# Editing a minibinder against a Polysacc_synt_4 domain-containing protein

A tryptophan on one of the target's helices meets both the first helix and the long loop of a 70-residue minibinder. The target is a Polysacc_synt_4 domain-containing protein from Spirurina. All structures and outcomes here are computed predictions about the interface, not measurements.

Target sequence: MTKSDELSSTTVEKVPYETTEYTNDPSFEIAWAVKAAERANIHMSLLLTCNTTELTMHKKFNIIYDKFREFFPKMNVEKITEIELKGENKRQWFTFCEYFKEEIGDYNLATIMRIRADGAYSESNTIVVPKIIFLAVEIARNKEGLNESCKESFKMEHERIRREGGNIC

Starting binder, the first lead: MSRRSRRSRRLVRKLRAFRRFWEEDIGFELSVLSSSDDDDDDIDDLVDALFGEDPDDAARELVRRARRAR

Predicted structure:
Amino acid sequence: MTKSDELSSTTVEKVPYETTEYTNDPSFEIAWAVKAAERANIHMSLLLTCNTTELTMHKKFNIIYDKFREFFPKMNVEKITEIELKGENKRQWFTFCEYFKEEIGDYNLATIMRIRADGAYSESNTIVVPKIIFLAVEIARNKEGLNESCKESFKMEHERIRREGGNIC
Amino acid sequence: MSRRSRRSRRLVRKLRAFRRFWEEDIGFELSVLSSSDDDDDDIDDLVDALFGEDPDDAARELVRRARRAR
Repeated sequence: MTKSDELSSTTVEKVPYETTEYTNDPSFEIAWAVKAAERANIHMSLLLTCNTTELTMHKKFNIIYDKFREFFPKMNVEKITEIELKGENKRQWFTFCEYFKEEIGDYNLATIMRIRADGAYSESNTIVVPKIIFLAVEIARNKEGLNESCKESFKMEHERIRREGGNIC
Repeated sequence: MSRRSRRSRRLVRKLRAFRRFWEEDIGFELSVLSSSDDDDDDIDDLVDALFGEDPDDAARELVRRARRAR
């Protein structure tokens, strides 16, 4: 009969399935980073290989686009920066996101988005936004012809940073 | 330390910075948890978005190829 500290028998049952919205566990952040990079790579590949005016990004793309332009009738989506997000439209950005809370799965999932439509996924050309903002901005960039007209530019930037090792992903 | 590991750490730093930005400047909480654990679900969502209807096998293969080519 062993009475000492028997082998610490903690099964590696370490992953709490998070049932609340709150978590700062580093393992979730790494898992996020892996998936976020993969989605960015897939998105860039689709931008490079498809007619972007035909990319819908989500099955509800028409509803997302119509509501986006209802909230932001004249916003220029060529470049969306932190300054724009926290500026005079801050309340509208918040309210726009919350409108989709019950309609878009994972609407607030942290998502890598290009700042400039004419650039690639580089460290300097990326921010992190709620999924719904990524969808709305990129849908508008597709429907309004910006991604197609910028294709030669972001293709050149993408190839350059692949050669130089500057890709975010 | 692998190149992929360095990229993940850089992305986590960017994530943390933007989670603070969204919470402190805008009052909005970003999540890092996806409701889908299946990678194929993510692919099907992207394919549906791109093609809208009856996507053919070529469209699905294009998205799968993009995932593998990295």

## Mutant 1

Changing tryptophan 22 to glutamine, glycine 27 to asparagine, leucine 33 to tyrosine and glycine 52 to serine greatly impairs predicted binding. Binder Trp22 lies against target Leu85, Val129, Pro130 and Ile133 and hydrogen-bonds to the Val128 backbone. Glutamine keeps none of this, and the pose shifts. Vacating that hydrophobic patch is the likeliest cause, though the edit is not isolated.

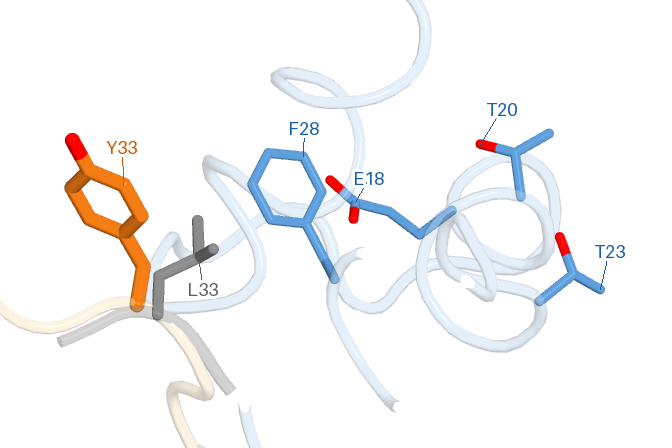
Leucine 33 to tyrosine near target Thr23 and Phe28, with the old side chain gray, the new one orange and target residues blue. Here and below, any dashes link polar atoms that lie close in one sampled model; the text follows the consensus of the predictions, so the two can differ.

## Mutant 2

In a word, the prediction for aspartate 48 to tyrosine, alanine 49 to methionine, aspartate 54 to glutamate and alanine 59 to arginine is neutral. The tyrosine reaches target His58 and Lys59, and the methionine reaches target Leu46. Alanine 49's backbone hydrogen bonds to target Thr56 and Met57 disappear, perhaps cancelling the gain.

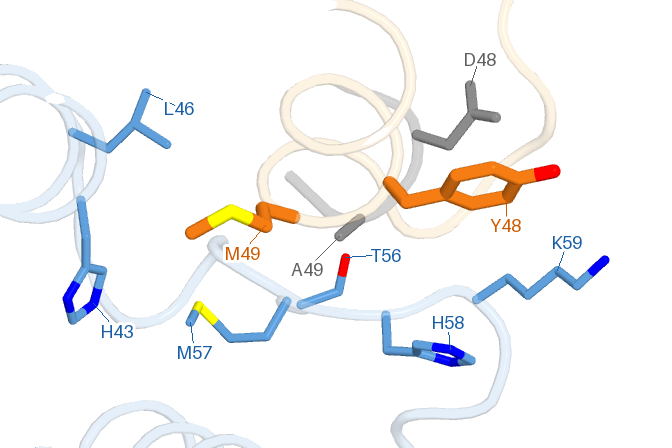
Alanine 49 to methionine and aspartate 48 to tyrosine, with target Leu46, Met57, His58 and Lys59.

## Mutant 3

Glutamate 23 to glutamine, aspartate 48 to tyrosine, alanine 49 to methionine and leucine 50 to phenylalanine leave predicted affinity about as is. Binder Phe50 keeps target Leu46 and trades Leu55 for His43 and Met57. The ring fits, but brings no net benefit in this combination.

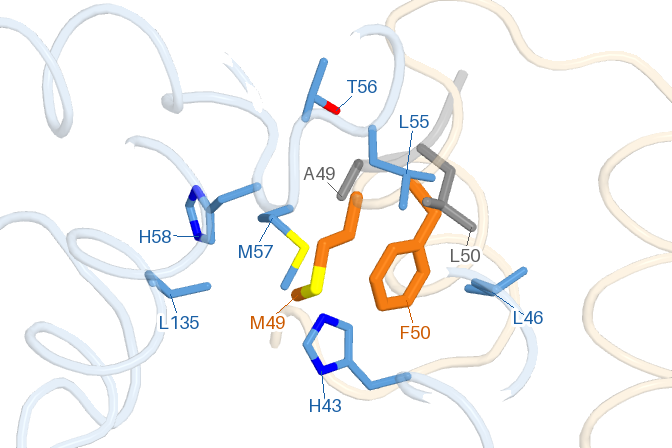
Leucine 50 to phenylalanine and alanine 49 to methionine, with target His43, Leu46 and Met57.

## Mutant 4

The mutant with leucine 33 to phenylalanine and alanine 69 to leucine is expected to bind about as well as the current lead. Binder position 33 stays on target Phe28 but leaves Thr23, while position 69 makes no lasting contact either way.

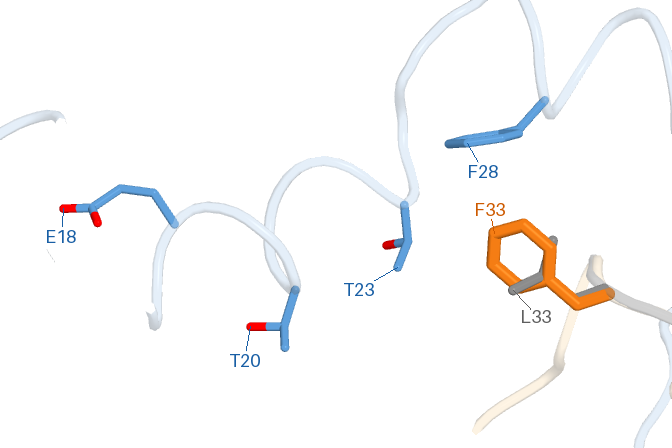
Leucine 33 to phenylalanine near target Thr23 and Phe28.

## Mutant 5

Changing arginine 10 to lysine, leucine 11 to isoleucine, leucine 46 to glutamine and arginine 70 to lysine hardly moves predicted binding. Binder Lys10 gains a salt bridge to target Glu123, while position 70 loses its bridge to target Glu38. The isoleucine preserves hydrophobic contact with target Ala33 and Ile168, and the glutamine exchanges target Ile42 for Met57. These trades appear to balance.

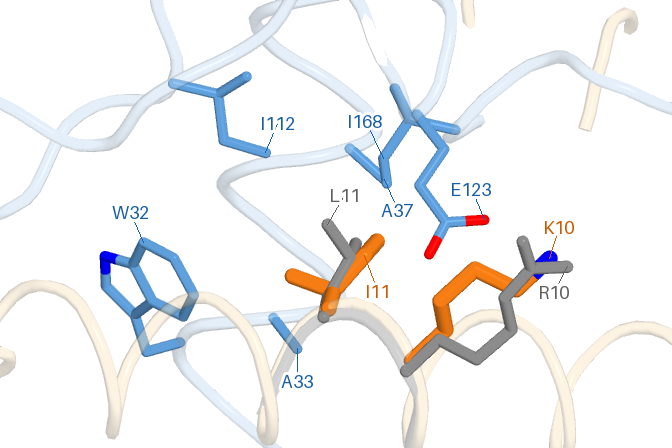
Leucine 11 to isoleucine and arginine 10 to lysine, with target Trp32, Ala33, Glu123 and Ile168.

## Mutant 6

Serine 31 to isoleucine with arginine 70 to valine is best summed up as neutral in the model. Binder position 31 pairs with target Asn108 and Ala110 through backbone hydrogen bonds, which survive the swap. The valine rests against target Glu38 and Asn41 but cannot keep arginine's salt bridge.

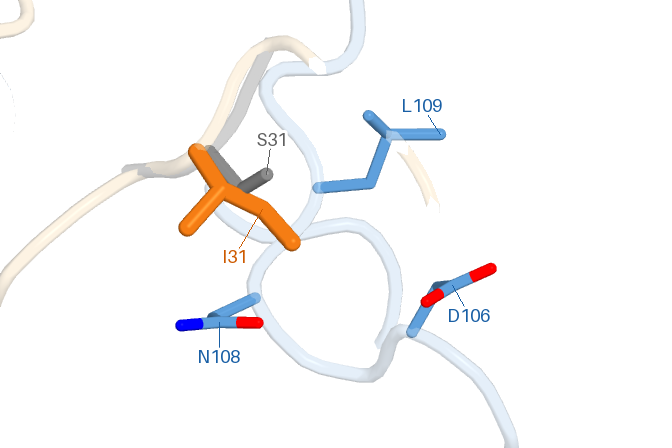
Serine 31 to isoleucine beside target Asp106, Asn108 and Leu109.

## Mutant 7

Leucine 15 to tyrosine with phenylalanine 28 to tyrosine leaves predicted affinity essentially unchanged. Binder Tyr15 adds target Ala110. Binder Tyr28 keeps most of the old ring's packing and hydrogen-bonds to target Glu98, which may only repay the cost of taking its hydroxyl out of water.

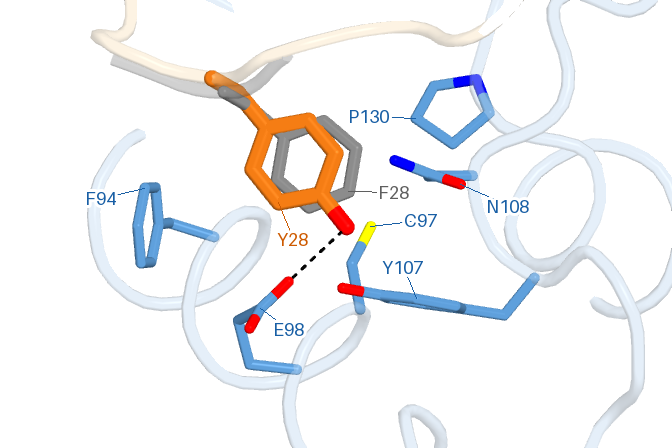
Phenylalanine 28 to tyrosine among target Phe94, Glu98 and Pro130.

## Mutant 8

With lysine 14 to methionine, leucine 33 to phenylalanine, alanine 49 to phenylalanine and leucine 50 to phenylalanine, the design is expected to bind more tightly. It becomes the current lead, carrying all four edits forward.

Binder Phe49 gives up alanine's backbone bonds and reaches a new pocket of target Arg39, Leu109, Thr111, Lys131 and Phe134. Binder Phe50 settles against target Arg39, Ile42, His43, Met57 and Phe134. The methionine replaces lysine's hydrogen bonds with packing against target Thr126 and Ile168. Phenylalanines 33 and 50 each appeared in neutral mutants, so filling the pocket from position 49 plausibly matters, although no edit is isolated.

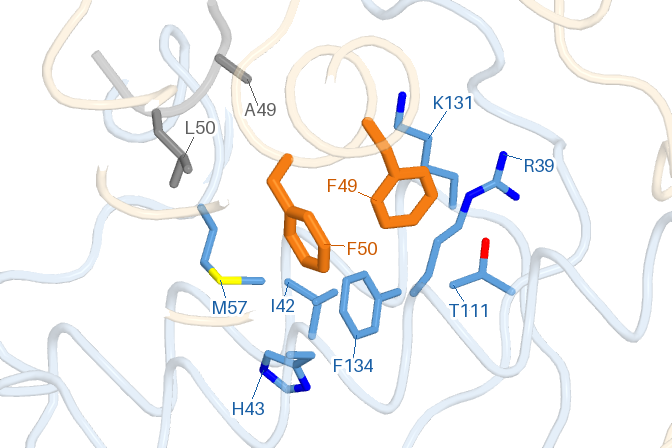
Leucine 50 to phenylalanine and alanine 49 to phenylalanine near target Arg39, Ile42 and Phe134, with the old binder laid onto the new pose.

## Mutant 9

Changing phenylalanine 18 to leucine and phenylalanine 49 to alanine severely impairs predicted binding. A methyl group cannot fill the pocket by target Leu109 and Phe134, which probably explains much of the drop. The leucine keeps target Ile127 and Val128 but loses Glu82.

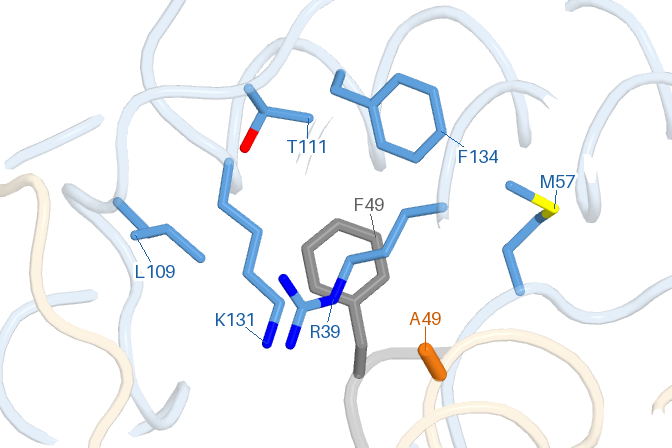
Phenylalanine 49 to alanine, with target Arg39, Leu109, Lys131 and Phe134.

## Mutant 10

For phenylalanine 28 to tryptophan with leucine 46 to isoleucine, the one-word prediction is worse. The tryptophan keeps its neighbours and adds hydrogen bonds to target Glu98 and Tyr107, but binder Trp22 loses target Leu85, and the isoleucine loses target Arg39. The larger ring may disturb nearby packing, though either edit could be responsible.

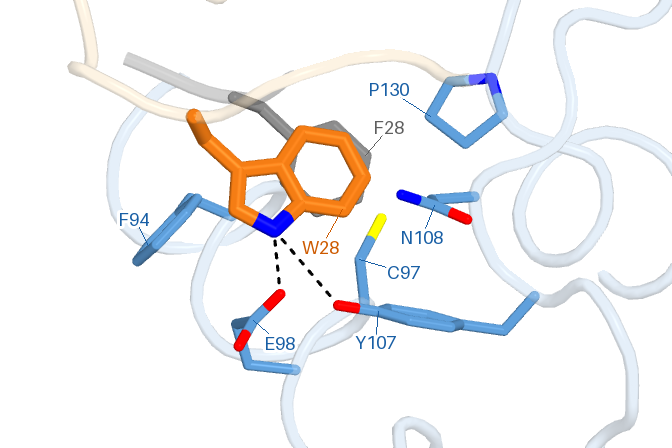
Phenylalanine 28 to tryptophan among target Phe94, Glu98 and Tyr107.

## Mutant 11

Methionine 14 to lysine, isoleucine 26 to leucine, leucine 46 to phenylalanine and phenylalanine 49 to alanine sharply weaken predicted affinity. The lysine recovers hydrogen bonds to the backbone of target Glu123 and Thr126, but the pocket by target Phe134 empties again. The parallel with mutant 9 strengthens the case for binder Phe49.

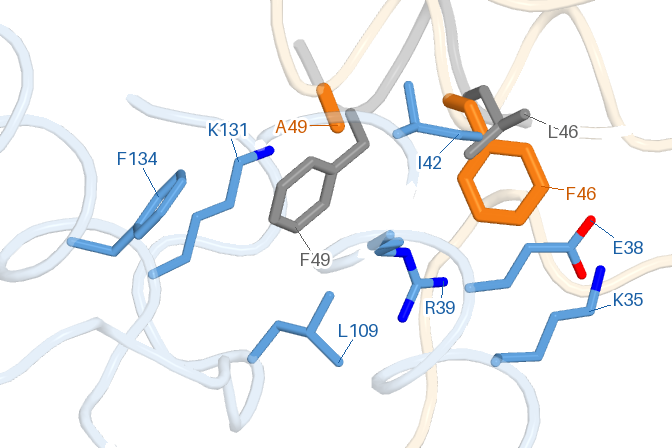
Phenylalanine 49 to alanine and leucine 46 to phenylalanine, with target Arg39, Ile42 and Phe134.

## Mutant 12

The mutant with tryptophan 22 to methionine, aspartate 48 to serine, phenylalanine 49 to aspartate and aspartate 54 to tyrosine is expected to bind less tightly than the current lead. Both large rings go: the methionine only grazes target Pro130, and the new aspartate only grazes target Lys131. Removing the negative charge near target Asp106, at binder position 48, apparently cannot compensate.

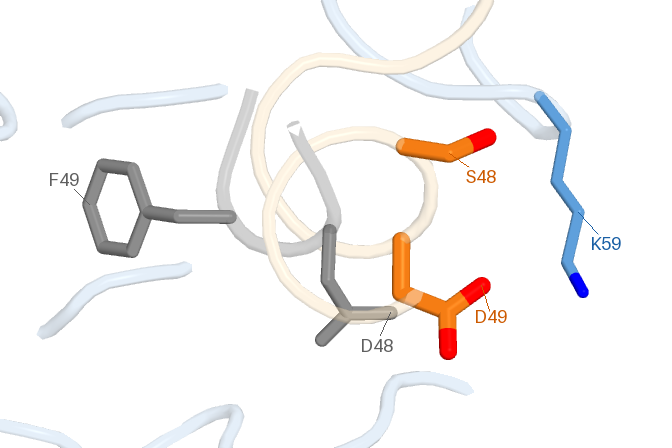
Phenylalanine 49 to aspartate and aspartate 48 to serine, with target Lys59 and the old binder laid onto the new pose.

## Mutant 13

Changing leucine 11 to aspartate, leucine 46 to isoleucine, phenylalanine 51 to leucine and arginine 67 to proline impairs predicted binding. Binder Leu11 sits among target Ala33, Ala37, Ile112 and Ile168, of which aspartate keeps only Ile112. A charge probably suits this nonpolar patch poorly, and proline may also strain the binder's third helix.

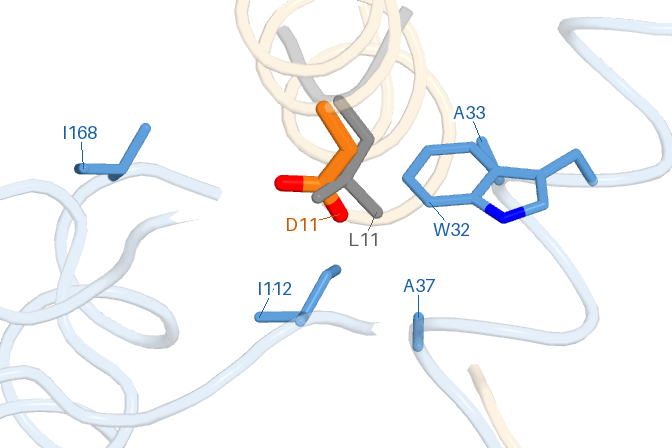
Leucine 11 to aspartate among target Ala33, Ala37, Ile112 and Ile168.

## Mutant 14

Phenylalanine 18 to leucine with serine 34 to proline comes out, in a word, worse in the model. The leucine again loses target Glu82. Proline removes serine's hydrogen bond to target Asp106 and may constrain the loop unfavorably.

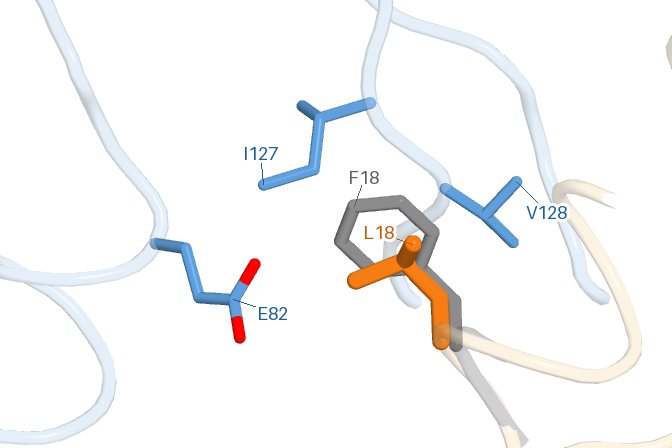
Phenylalanine 18 to leucine beside target Glu82, Ile127 and Val128.

## Mutant 15

Phenylalanine 21 to lysine with glycine 27 to leucine weakens predicted affinity. The lysine forms a salt bridge with target Glu82, but loses Leu85 and sits near the like charge of Lys86. Binder position 27 only brushes target Phe94 either way, although losing glycine's flexibility could contribute.

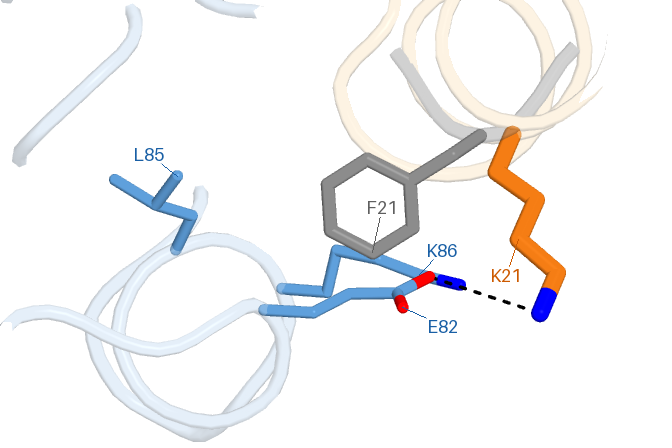
Phenylalanine 21 to lysine beside target Glu82, Leu85 and Lys86.

## Mutant 16

With arginine 4 to glutamate, arginine 19 to valine, phenylalanine 28 to asparagine and alanine 66 to glycine, binding is expected to be looser than the current lead's. The asparagine hydrogen-bonds to target Glu98 but abandons Cys97, Tyr107, Asn108 and Pro130, and binder Trp22 loses its bond to target Val128. A small polar group seems a poor substitute for the ring.

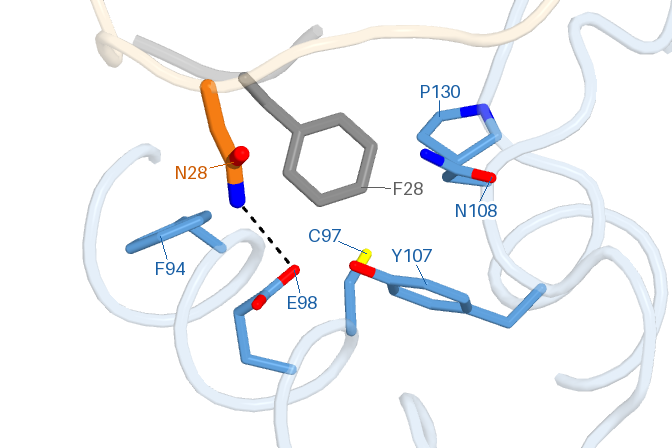
Phenylalanine 28 to asparagine among target Phe94, Glu98, Tyr107 and Pro130.

## Mutant 17

Changing serine 35 to glutamate, phenylalanine 50 to isoleucine, aspartate 54 to alanine and arginine 67 to glutamate impairs predicted binding. The isoleucine retains the backbone bond to target His58 but swaps the ring's broad packing for target Leu46 alone. Binder Glu35 puts a negative charge beside target Asp106. Both plausibly hurt.

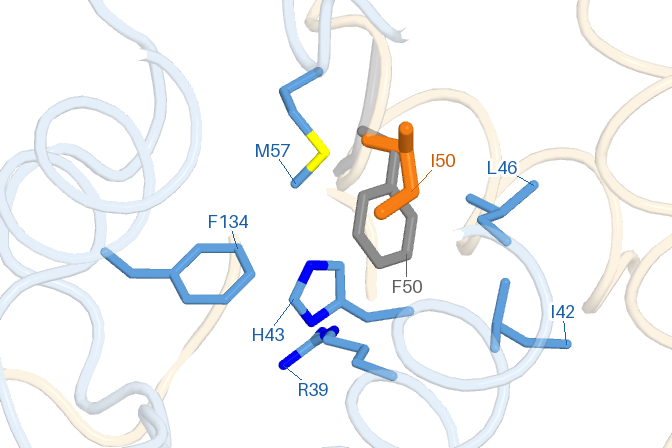
Phenylalanine 50 to isoleucine among target Ile42, His43, Leu46 and Phe134.

## Mutant 18

In a word, the prediction for phenylalanine 18 to glutamate with valine 47 to alanine is better, and both edits enter the current lead. The glutamate still lies against target Ile127 and Val128 and adds a salt bridge to Lys86, despite the nearby Glu82. Binder Asp25 also gains a bridge to target Lys90. Binder position 47 makes no lasting contact, so charge pairing is the likelier explanation.

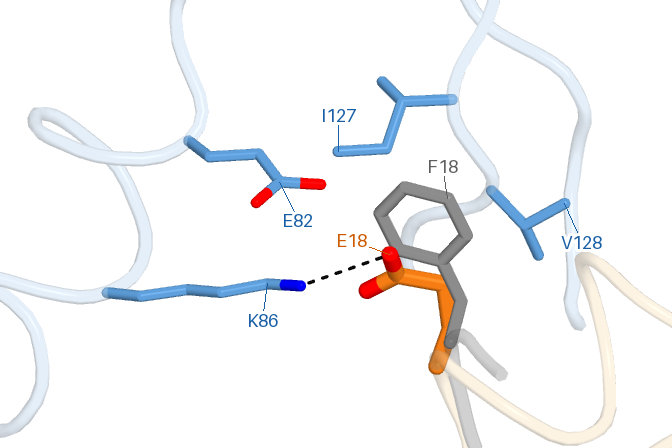
Phenylalanine 18 to glutamate beside target Glu82, Lys86, Ile127 and Val128.

## Mutant 19

Isoleucine 26 to glutamate, phenylalanine 28 to aspartate, aspartate 45 to tryptophan and arginine 67 to tyrosine weaken predicted affinity. The new acids form salt bridges with target Arg91 and Lys101 but surrender the packing around Phe94, while the tryptophan loses a bridge to target Lys35. Here charge pairs seem unable to replace hydrophobic contact.

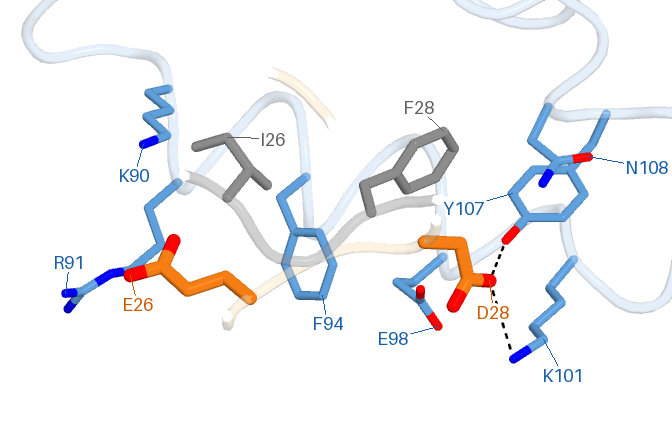
Phenylalanine 28 to aspartate and isoleucine 26 to glutamate, with target Arg91, Phe94, Glu98 and Lys101.

## The resulting design

Mutant 18 is the overall best, with a confidently modelled interface and far better predicted binding than the start. It carries binder Met14, Glu18, Phe33, Ala47, Phe49 and Phe50.

Final sequence: MSRRSRRSRRLVRMLRAERRFWEEDIGFELSVFSSSDDDDDDIDDLADFFFGEDPDDAARELVRRARRAR

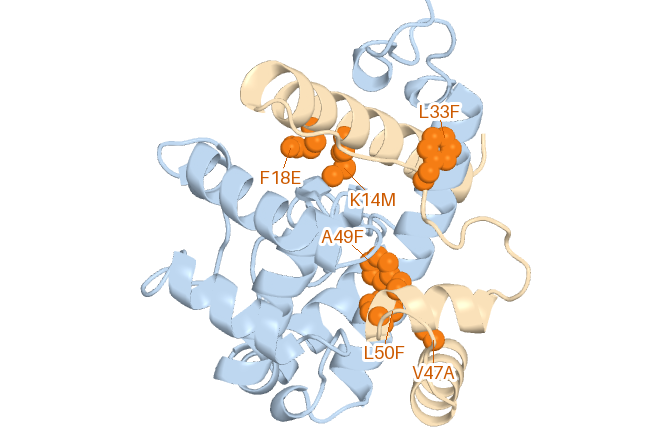
The final complex, with the target pale blue, the binder pale orange and side chains that differ from the start as orange spheres.

## What this target wants

Every mutant combines edits, so preferences at single positions are inferences. The predictions favor aromatic anchors on the binder: Trp22 against target Pro130 and Ile133, Phe28 by target Phe94, and Phe49 with Phe50 around target Phe134. Tyrosine appears tolerated at position 28.

Around these anchors, they favor nonpolar side chains at binder positions 11, 21 and 26, backbone pairing at 31, and serines at 34 and 35 facing target Asp106. Acids at binder positions 18, 25 and 45 complement the target's lysines.

The predictions disfavor shrinking the anchors or replacing them with polar groups, charging positions 11 or 21, and possibly enlarging position 28 to tryptophan. A new salt bridge looks most useful when the side chain also keeps its nonpolar packing.